Mutations in a nanobody designed against Trichuris major sperm protein

The target is the major sperm protein of Trichuris: MAKQMPADIKTEPLDKLYFNAPFKEKKNYKIAVTNTGAKPLAWCVKSTNVSRISFDPSAGVLDANETFMFTAVTEVFEPTPENLKQDQITIEWILAPDGEGRKFNREWMQRDVIVRRKHITVFYNP

The starting nanobody, numbered sequentially like the target, is: QVQLVESGGGLVQAEGSLRLSCLVSGDTSNAQNLGWYRQAPGKQREFVARILFLDKTNYADSVRGRFTISKDNSKKTLYLQMGSLQPEDTAVYYCRLRGVDIYWGQGTQVTVSS

Predicted structure:
């Protein structure tokens, strides 16, 4: 059984996201994800700083050529030199399984499938 | 809640034209994409056309050049103008709204006779 490569995604922002001071309130940052291919993709997103950065939604399915915006939500924190180091947001995706509906299922990522990844670096501007 | 109601389907001769409407009601504050899908008997529901959140349009290859999607925000209505209709366009046409959740209408039948 041959594994098929998922098509690429495009993101806005492309590879860098800047979180600007002040950090005294929750902030919402929109990230657009586009499926550039002809087949549906299943995607999910995570960060290196799970206590600070969360996502709404954190997973979904993208039809051919569909663009969808999800939100990265930052928590309140007190900036220090130690806690302003870069973070990373990672979007992972696979070809969505045929005939299994349009609701993301985490088990799909555990199958023998090609998982592609894209990173967005998070910079904090004090 | 969002509710979608399609109308404008019917029987039309090949090469004819038809305009579908989809009335959108309810809380649409999180809506991002509005579109049309269709399902012919014995086939899977397939994408036809959509308007993305920056008013970009996408079309399936099979309808590009023949179908035009548009919207009227004041009437909360999505349209699909279908021209040069062929028998293979026969299907139930569904309106779809995508935000965090996905909403479907109940569909309108389009039948194209030769």
């Amino acid at each position: 059984m041959a594994k098929q490569m998922p098509a690429d995604i495009k993101t806005e922002p492309l590879d860098k996201l800047y979180f600007n001071a002040p950090f005294k309130e929750k902030k919402n940052y929109k990230i657009a994800v586009t499926n550039t291919g002809a087949k549906p993709l299943a995607w999910c997103v995570k960060s290196t700083n799970v206590s600070r950065i969360s996502f709404d939604p954190s997973a979904g399915v993208l039809d051919a050529n569909e663009t969808f915006m999800f939100t990265a939500v930052t928590e309140v924190f007190e900036p220090t030199p130690e806690n302003l180091k870069q973070d990373q947001i990672t979007i992972e995706w696979i070809l969505a399984p045929d005939g299994e509906g349009r609701k993301f299922n985490r088990e799909w990522m555990q199958r023998d499938v090609i998982v592609r990844r894209k990173h967005i670096t998070v910079f904090y501007n004090p | 809640q969002v509710q979608l109601v399609e109308s404008g389907g019917g029987l039309v001769q090949a090469e004819g034209s038809l305009r579908l409407s989809c009335l959108v009601s309810g809380d649409t504050s999180n809506a991002q994409n509005l579109g049309w899908y269709r399902q012919a008997p014995g086939k899977q529901r397939e994408f036809v056309a959509r308007i993305l959140f920056l008013d970009k349009t996408n079309y399936a290859d099979s309808v590009r050049g023949r179908f035009t999607i548009s919207k009227d925000n004041s009437k909360k209505t999505l349209y699909l103008q279908m021209g040069s209709l062929q028998p293979e366009d026969t299907a139930v046409y569904y309106c779809r709204l995508r935000g965090v959740d996905i909403y479907w209408g109940q569909g309108t039948q389009v039948t194209v006779s030769s």

All structures and binding effects here are model predictions, and experiments might show something different.

Serine in place of the binder's Phe53 is expected to hurt binding. In the parent sequence this CDR2 ring lies against target Thr67 and Met69. Serine is probably too small and polar to cover that surface, though the mutant cannot be placed reliably on the target.

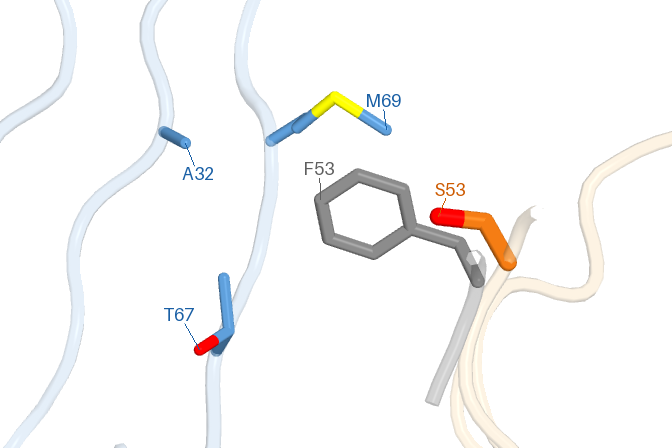
Serine in place of Phe53, with the old side chain gray, the new one orange, and target Ala32, Thr67 and Met69 blue. Here and below, any dashes link polar atoms that lie close in one sampled model; the text goes by what most predictions agree on, which may be fewer bonds.

With arginine in place of Gly99 in CDR3, predicted affinity is lower. The glycine only grazes target Phe68, and the mutant's binding mode is uncertain, so the contacts do not explain the loss.

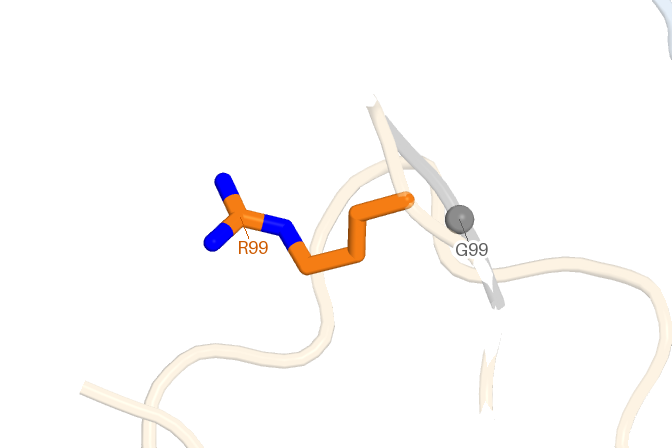
Arginine in place of Gly99, with no target residue close enough to draw.

Asparagine in place of Arg50 in CDR2 is expected to reduce affinity. The arginine hydrogen-bonds to the backbone of target Ala64 and rests against Glu66. The mutant's contacts are unresolved, but a shorter, neutral side chain may fail to reach that backbone.

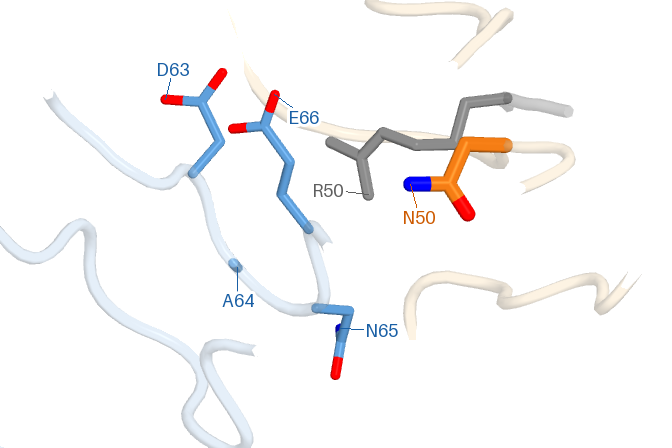
Asparagine in place of Arg50, beside target Asp63 through Glu66.

Isoleucine in place of the same Arg50 is predicted to destabilize the complex. No dependable arrangement emerges, but a hydrocarbon side chain cannot supply the hydrogen bond to target Ala64, which may account for the loss.

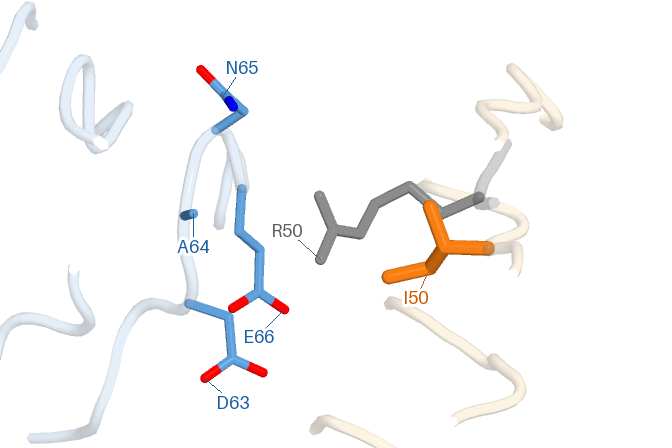
Isoleucine in place of Arg50, beside target Asp63 through Glu66.

Lysines in place of the binder's Asn33 and Arg96 are together expected to hurt. Asn33 hydrogen-bonds to target Glu66 and the Thr67 backbone, while Arg96 forms salt bridges with target Asp63 and Glu66. Lysine keeps arginine's charge but lacks its broad, forked head. Either mutation could be responsible, and the mutant's placement is uncertain.

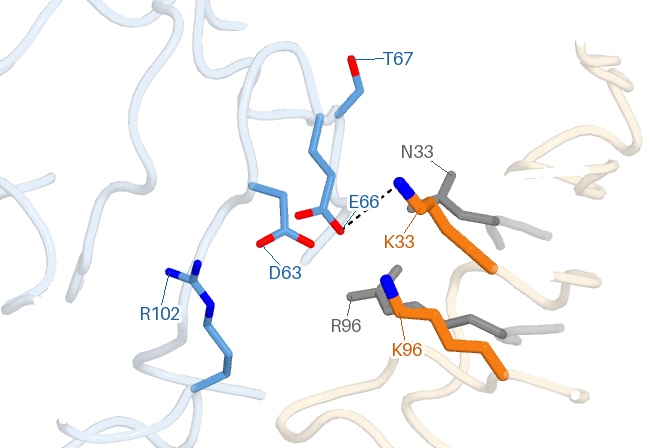
Lysines in place of Asn33 and Arg96, with target Asp63, Glu66, Thr67 and Arg102.

With histidine in place of the binder's Phe53, predicted affinity is lower. Where the histidine sits is unclear, but this result and the serine mutant suggest that target Thr67 and Met69 prefer a large, nonpolar partner.

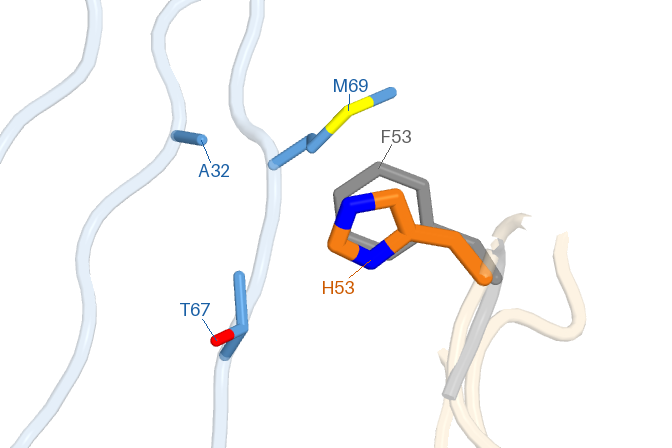
Histidine in place of Phe53, near target Ala32, Thr67 and Met69.

Threonine in place of Leu52 in CDR2 is expected to enhance affinity, and this mutant becomes the parent sequence. Leucine leans on target Thr67, whereas threonine makes no lasting contact. Binder Arg98 settles against target Glu66, but binder Phe53 loses its packing, Asn33 loses its backbone hydrogen bond, and Arg45 approaches the like charge of target Arg102. These shifts do not readily explain the gain.

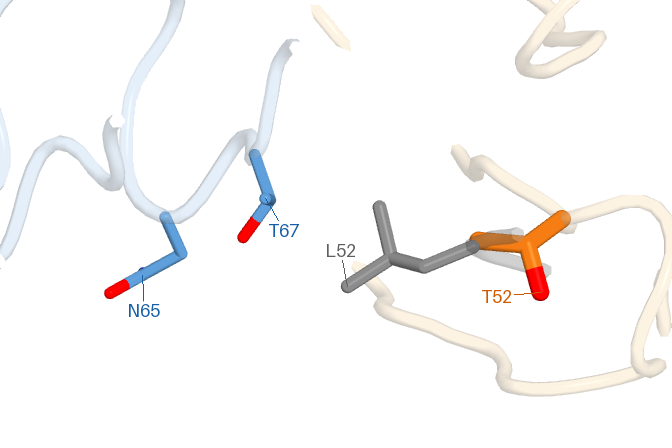
Threonine in place of Leu52, near target Asn65 and Thr67.

Lysine in place of Arg98 in CDR3 is predicted to destabilize the complex severely. The arginine hydrogen-bonds to the backbone of target Val61, forms a salt bridge with Glu66, and lies against Glu66 and Phe68. The lysine cannot be located with confidence, but charge alone apparently does not replace a flat guanidinium group that can bond in several directions.

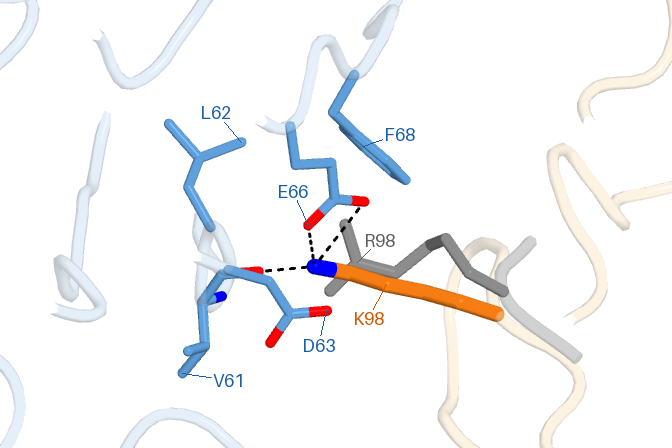
Lysine in place of Arg98, with target Val61, Glu66 and Phe68.

Tyrosines in place of the binder's Arg96 and Arg98 are expected to reduce affinity sharply. The new contacts are unknown, but neutral rings cannot reproduce the salt bridges to target Asp63 and Glu66, a likely reason for the pair's cost.

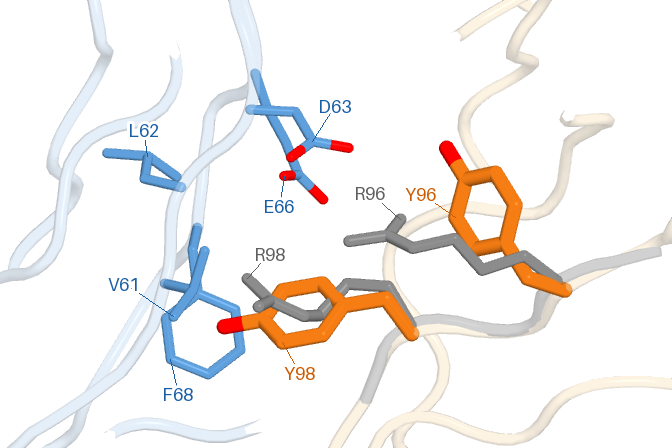
Tyrosines in place of Arg96 and Arg98, overlaid on the parent's pose beside target Asp63, Glu66 and Phe68.

With tyrosine in place of Arg50 and valine in place of Asn58, both in CDR2, predicted affinity is much lower. In this parent Arg50 adds a salt bridge with target Asp63 to its earlier contacts, while Asn58 merely brushes target Asn65. Losing the arginine is a plausible cause, but the mutations are not separated and the mutant's geometry is doubtful.

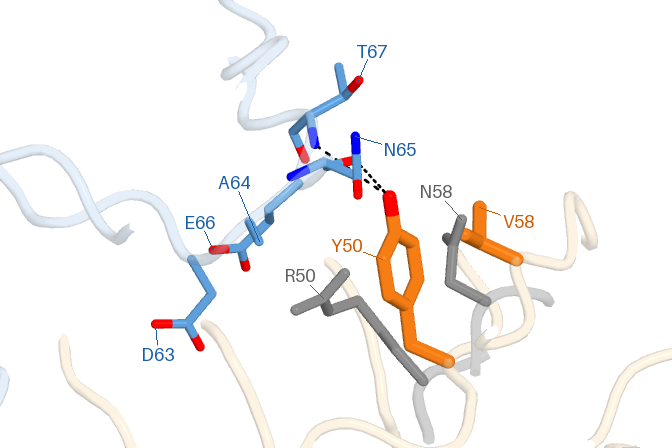
Tyrosine in place of Arg50 and valine in place of Asn58, beside target Asp63 through Thr67.

Valine in place of Ala31 in CDR1 leaves predicted affinity about the same and is not kept. Neither side chain engages the target consistently, although binder Phe53 regains its contact with target Met69.

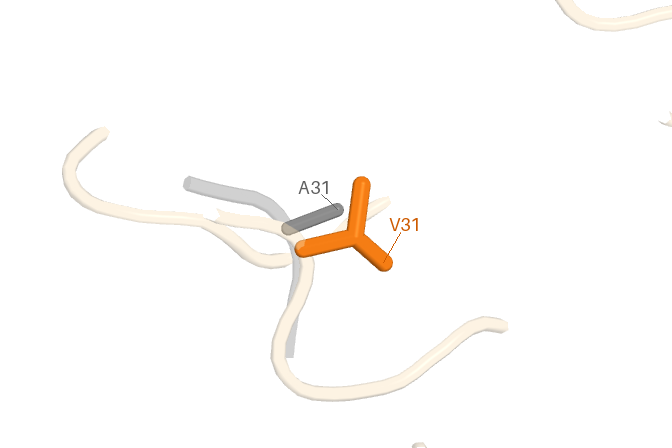
Valine in place of Ala31, with no target residue near enough to show.

Aspartate in place of the binder's Thr52, with threonine in place of Val100, is expected to make little difference, so the parent sequence stands. Asp52 only skims target Thr67, and position 100 trades packing on target Pro57 for a faint touch on Asp56. Binder Asn33 and Phe53 recover their lost contacts and Arg45 is no longer near target Arg102, so gains and losses may cancel.

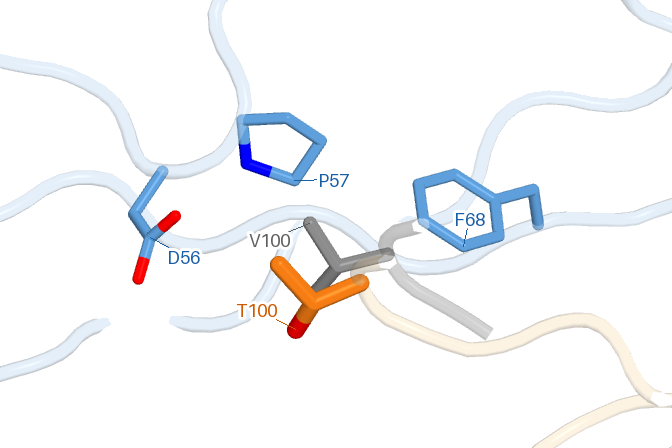
Threonine in place of Val100, with target Asp56, Pro57 and Phe68.

Glutamine in place of Thr52 and arginine in place of Leu54, both in CDR2, are predicted to stabilize the complex, and both are carried forward. Neither old residue holds the target steadily. Gln52 hydrogen-bonds to the backbone of target Asn65 and Thr67 and rests against Glu66 and Thr67, while Arg54 forms a salt bridge with target Glu12. Longer polar side chains plausibly reach partners that shorter ones miss, though neither mutation can be credited alone. Binder Asn33 and Phe53 again recover their contacts and Arg45 leaves target Arg102, while binder Arg98 and Val100 lose some packing.

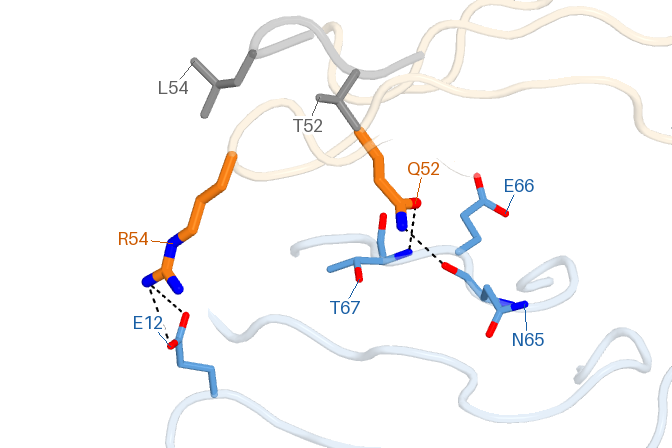
Glutamine in place of Thr52 and arginine in place of Leu54, with target Glu12, Asn65, Glu66 and Thr67.

Tyrosine in place of Ile102 in CDR3 is expected to help, and it joins the parent sequence. Isoleucine has no persistent partner, whereas tyrosine hydrogen-bonds to the backbone of target Val61 and lies against target Arg102. A ring tipped with a hydroxyl seems suited to both roles. Binder Val100 also returns to target Pro57.

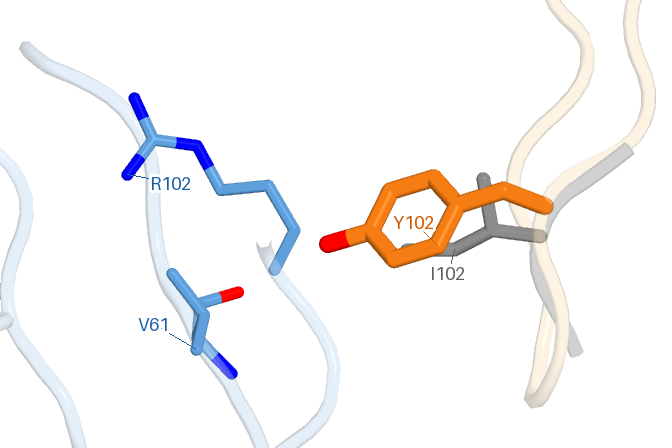
Tyrosine in place of Ile102, with target Val61 and Arg102.

With glutamine in place of the binder's Asn58, predicted affinity is essentially unchanged, and the mutation is dropped. A glancing contact with target Asn65 becomes a backbone hydrogen bond, and binder Tyr102 gains a hydrogen bond and packing with target Glu66. Such bonds may only repay the cost of displacing water.

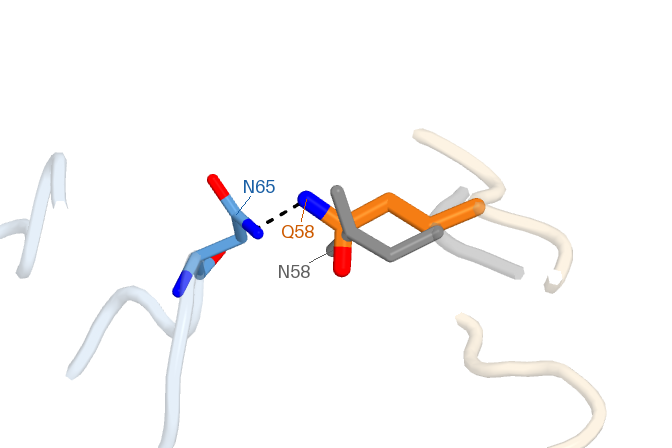
Glutamine in place of Asn58, beside target Asn65.

Serine in place of Arg98 and isoleucine in place of Val100, both in CDR3, are expected to hurt greatly. Serine scarcely reaches target Glu66, forfeiting the salt bridge, the Val61 hydrogen bond and the Phe68 packing. Isoleucine only grazes target Asp56, Pro57 and Phe68, and new packing of binder Tyr102 on target Val61 does not compensate. The earlier lysine mutant points to the loss of Arg98, though isoleucine may contribute.

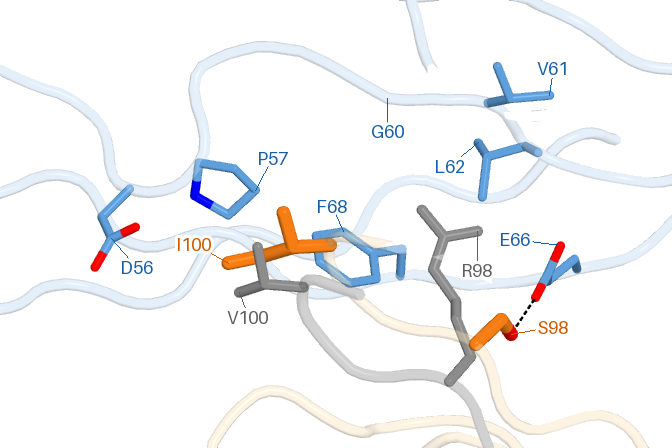
Serine in place of Arg98 and isoleucine in place of Val100, with target Pro57, Val61, Glu66 and Phe68.

Isoleucine in place of the binder's Arg54 is predicted to leave the complex about as stable, and arginine stays. The salt bridge to target Glu12 gives way to packing on Thr67, while contacts shift around binder Gln52, Phe53 and Tyr102. This salt bridge therefore appears replaceable.

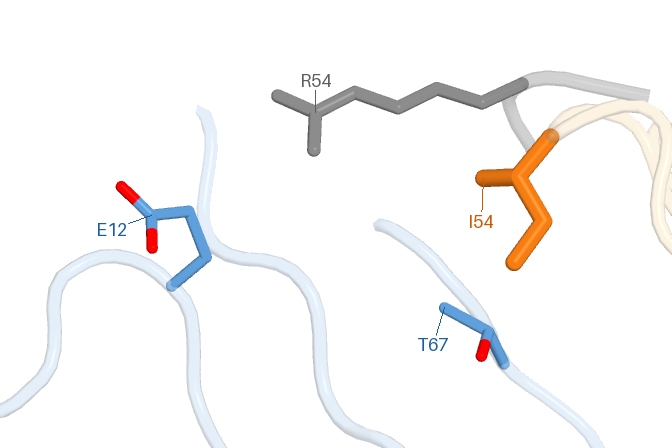
Isoleucine in place of Arg54, with target Glu12 and Thr67.

Leucine in place of the binder's Arg50 is expected to reduce affinity greatly. Leucine still rests on target Glu66 but cannot hydrogen-bond to Ala64. Although binder Asn58 picks up a bond to that backbone, Arg54 loses its salt bridge and Gln52 and Tyr102 lose some packing. Arginine's combined reach, charge and hydrogen bonding probably matter here.

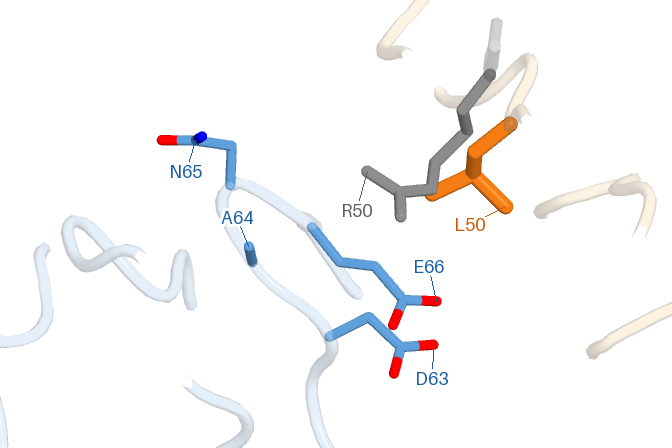
Leucine in place of Arg50, beside target Asp63 through Glu66.

With valine in place of the binder's Ala31 and arginine in place of its Gly99, predicted affinity is higher, and both are kept. Position 31 still has no regular partner, and Arg99, like glycine, only brushes target Phe68, so the contacts offer no explanation. Singly, in earlier parents, the valine is neutral and the arginine unfavorable, which suggests that their effects depend on the surrounding sequence.

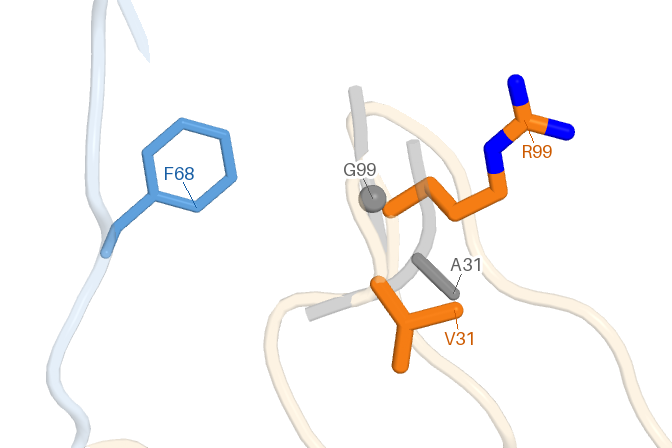
Valine in place of Ala31 and arginine in place of Gly99, with target Phe68.

This last mutant is the best design overall, with predicted affinity far higher than at the start and a confidently modelled interface. It carries Val31, Gln52, Arg54, Arg99 and Tyr102: QVQLVESGGGLVQAEGSLRLSCLVSGDTSNVQNLGWYRQAPGKQREFVARIQFRDKTNYADSVRGRFTISKDNSKKTLYLQMGSLQPEDTAVYYCRLRRVDYYWGQGTQVTVSS

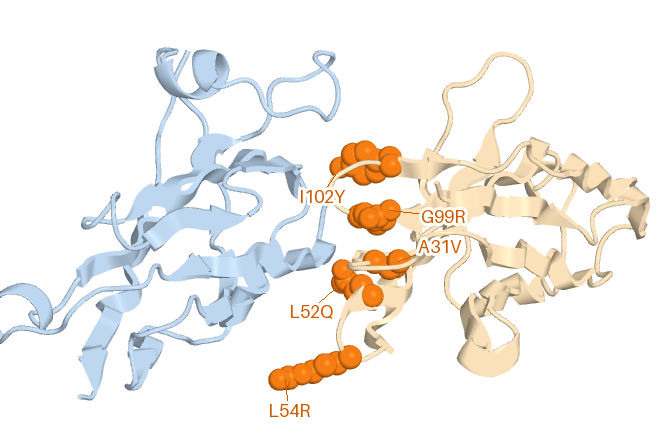
The final complex, with the target pale blue, the binder pale orange, and side chains that differ from the start as orange spheres.

The predictions favor a binder that grips the target from Val61 to Met69. Binder Arg96 and Arg98 pair with the acidic patch of target Asp63 and Glu66, supported by binder Asn33, while Arg50 and Arg98 hydrogen-bond to the target backbone. The neighboring surface of target Thr67, Phe68 and Met69 is covered by binder Gln32 and a nonpolar ring at position 53. The predictions also favor a long hydrogen-bonding side chain at binder position 52, tested only alongside Arg54, and tyrosine at 102, whose packing on target Arg102 persists in the final design. Position 54 accepts arginine or isoleucine. They disfavor small or polar replacements for Phe53 and every tested mutant that removes Arg50, Arg96 or Arg98, even when lysine preserves the charge.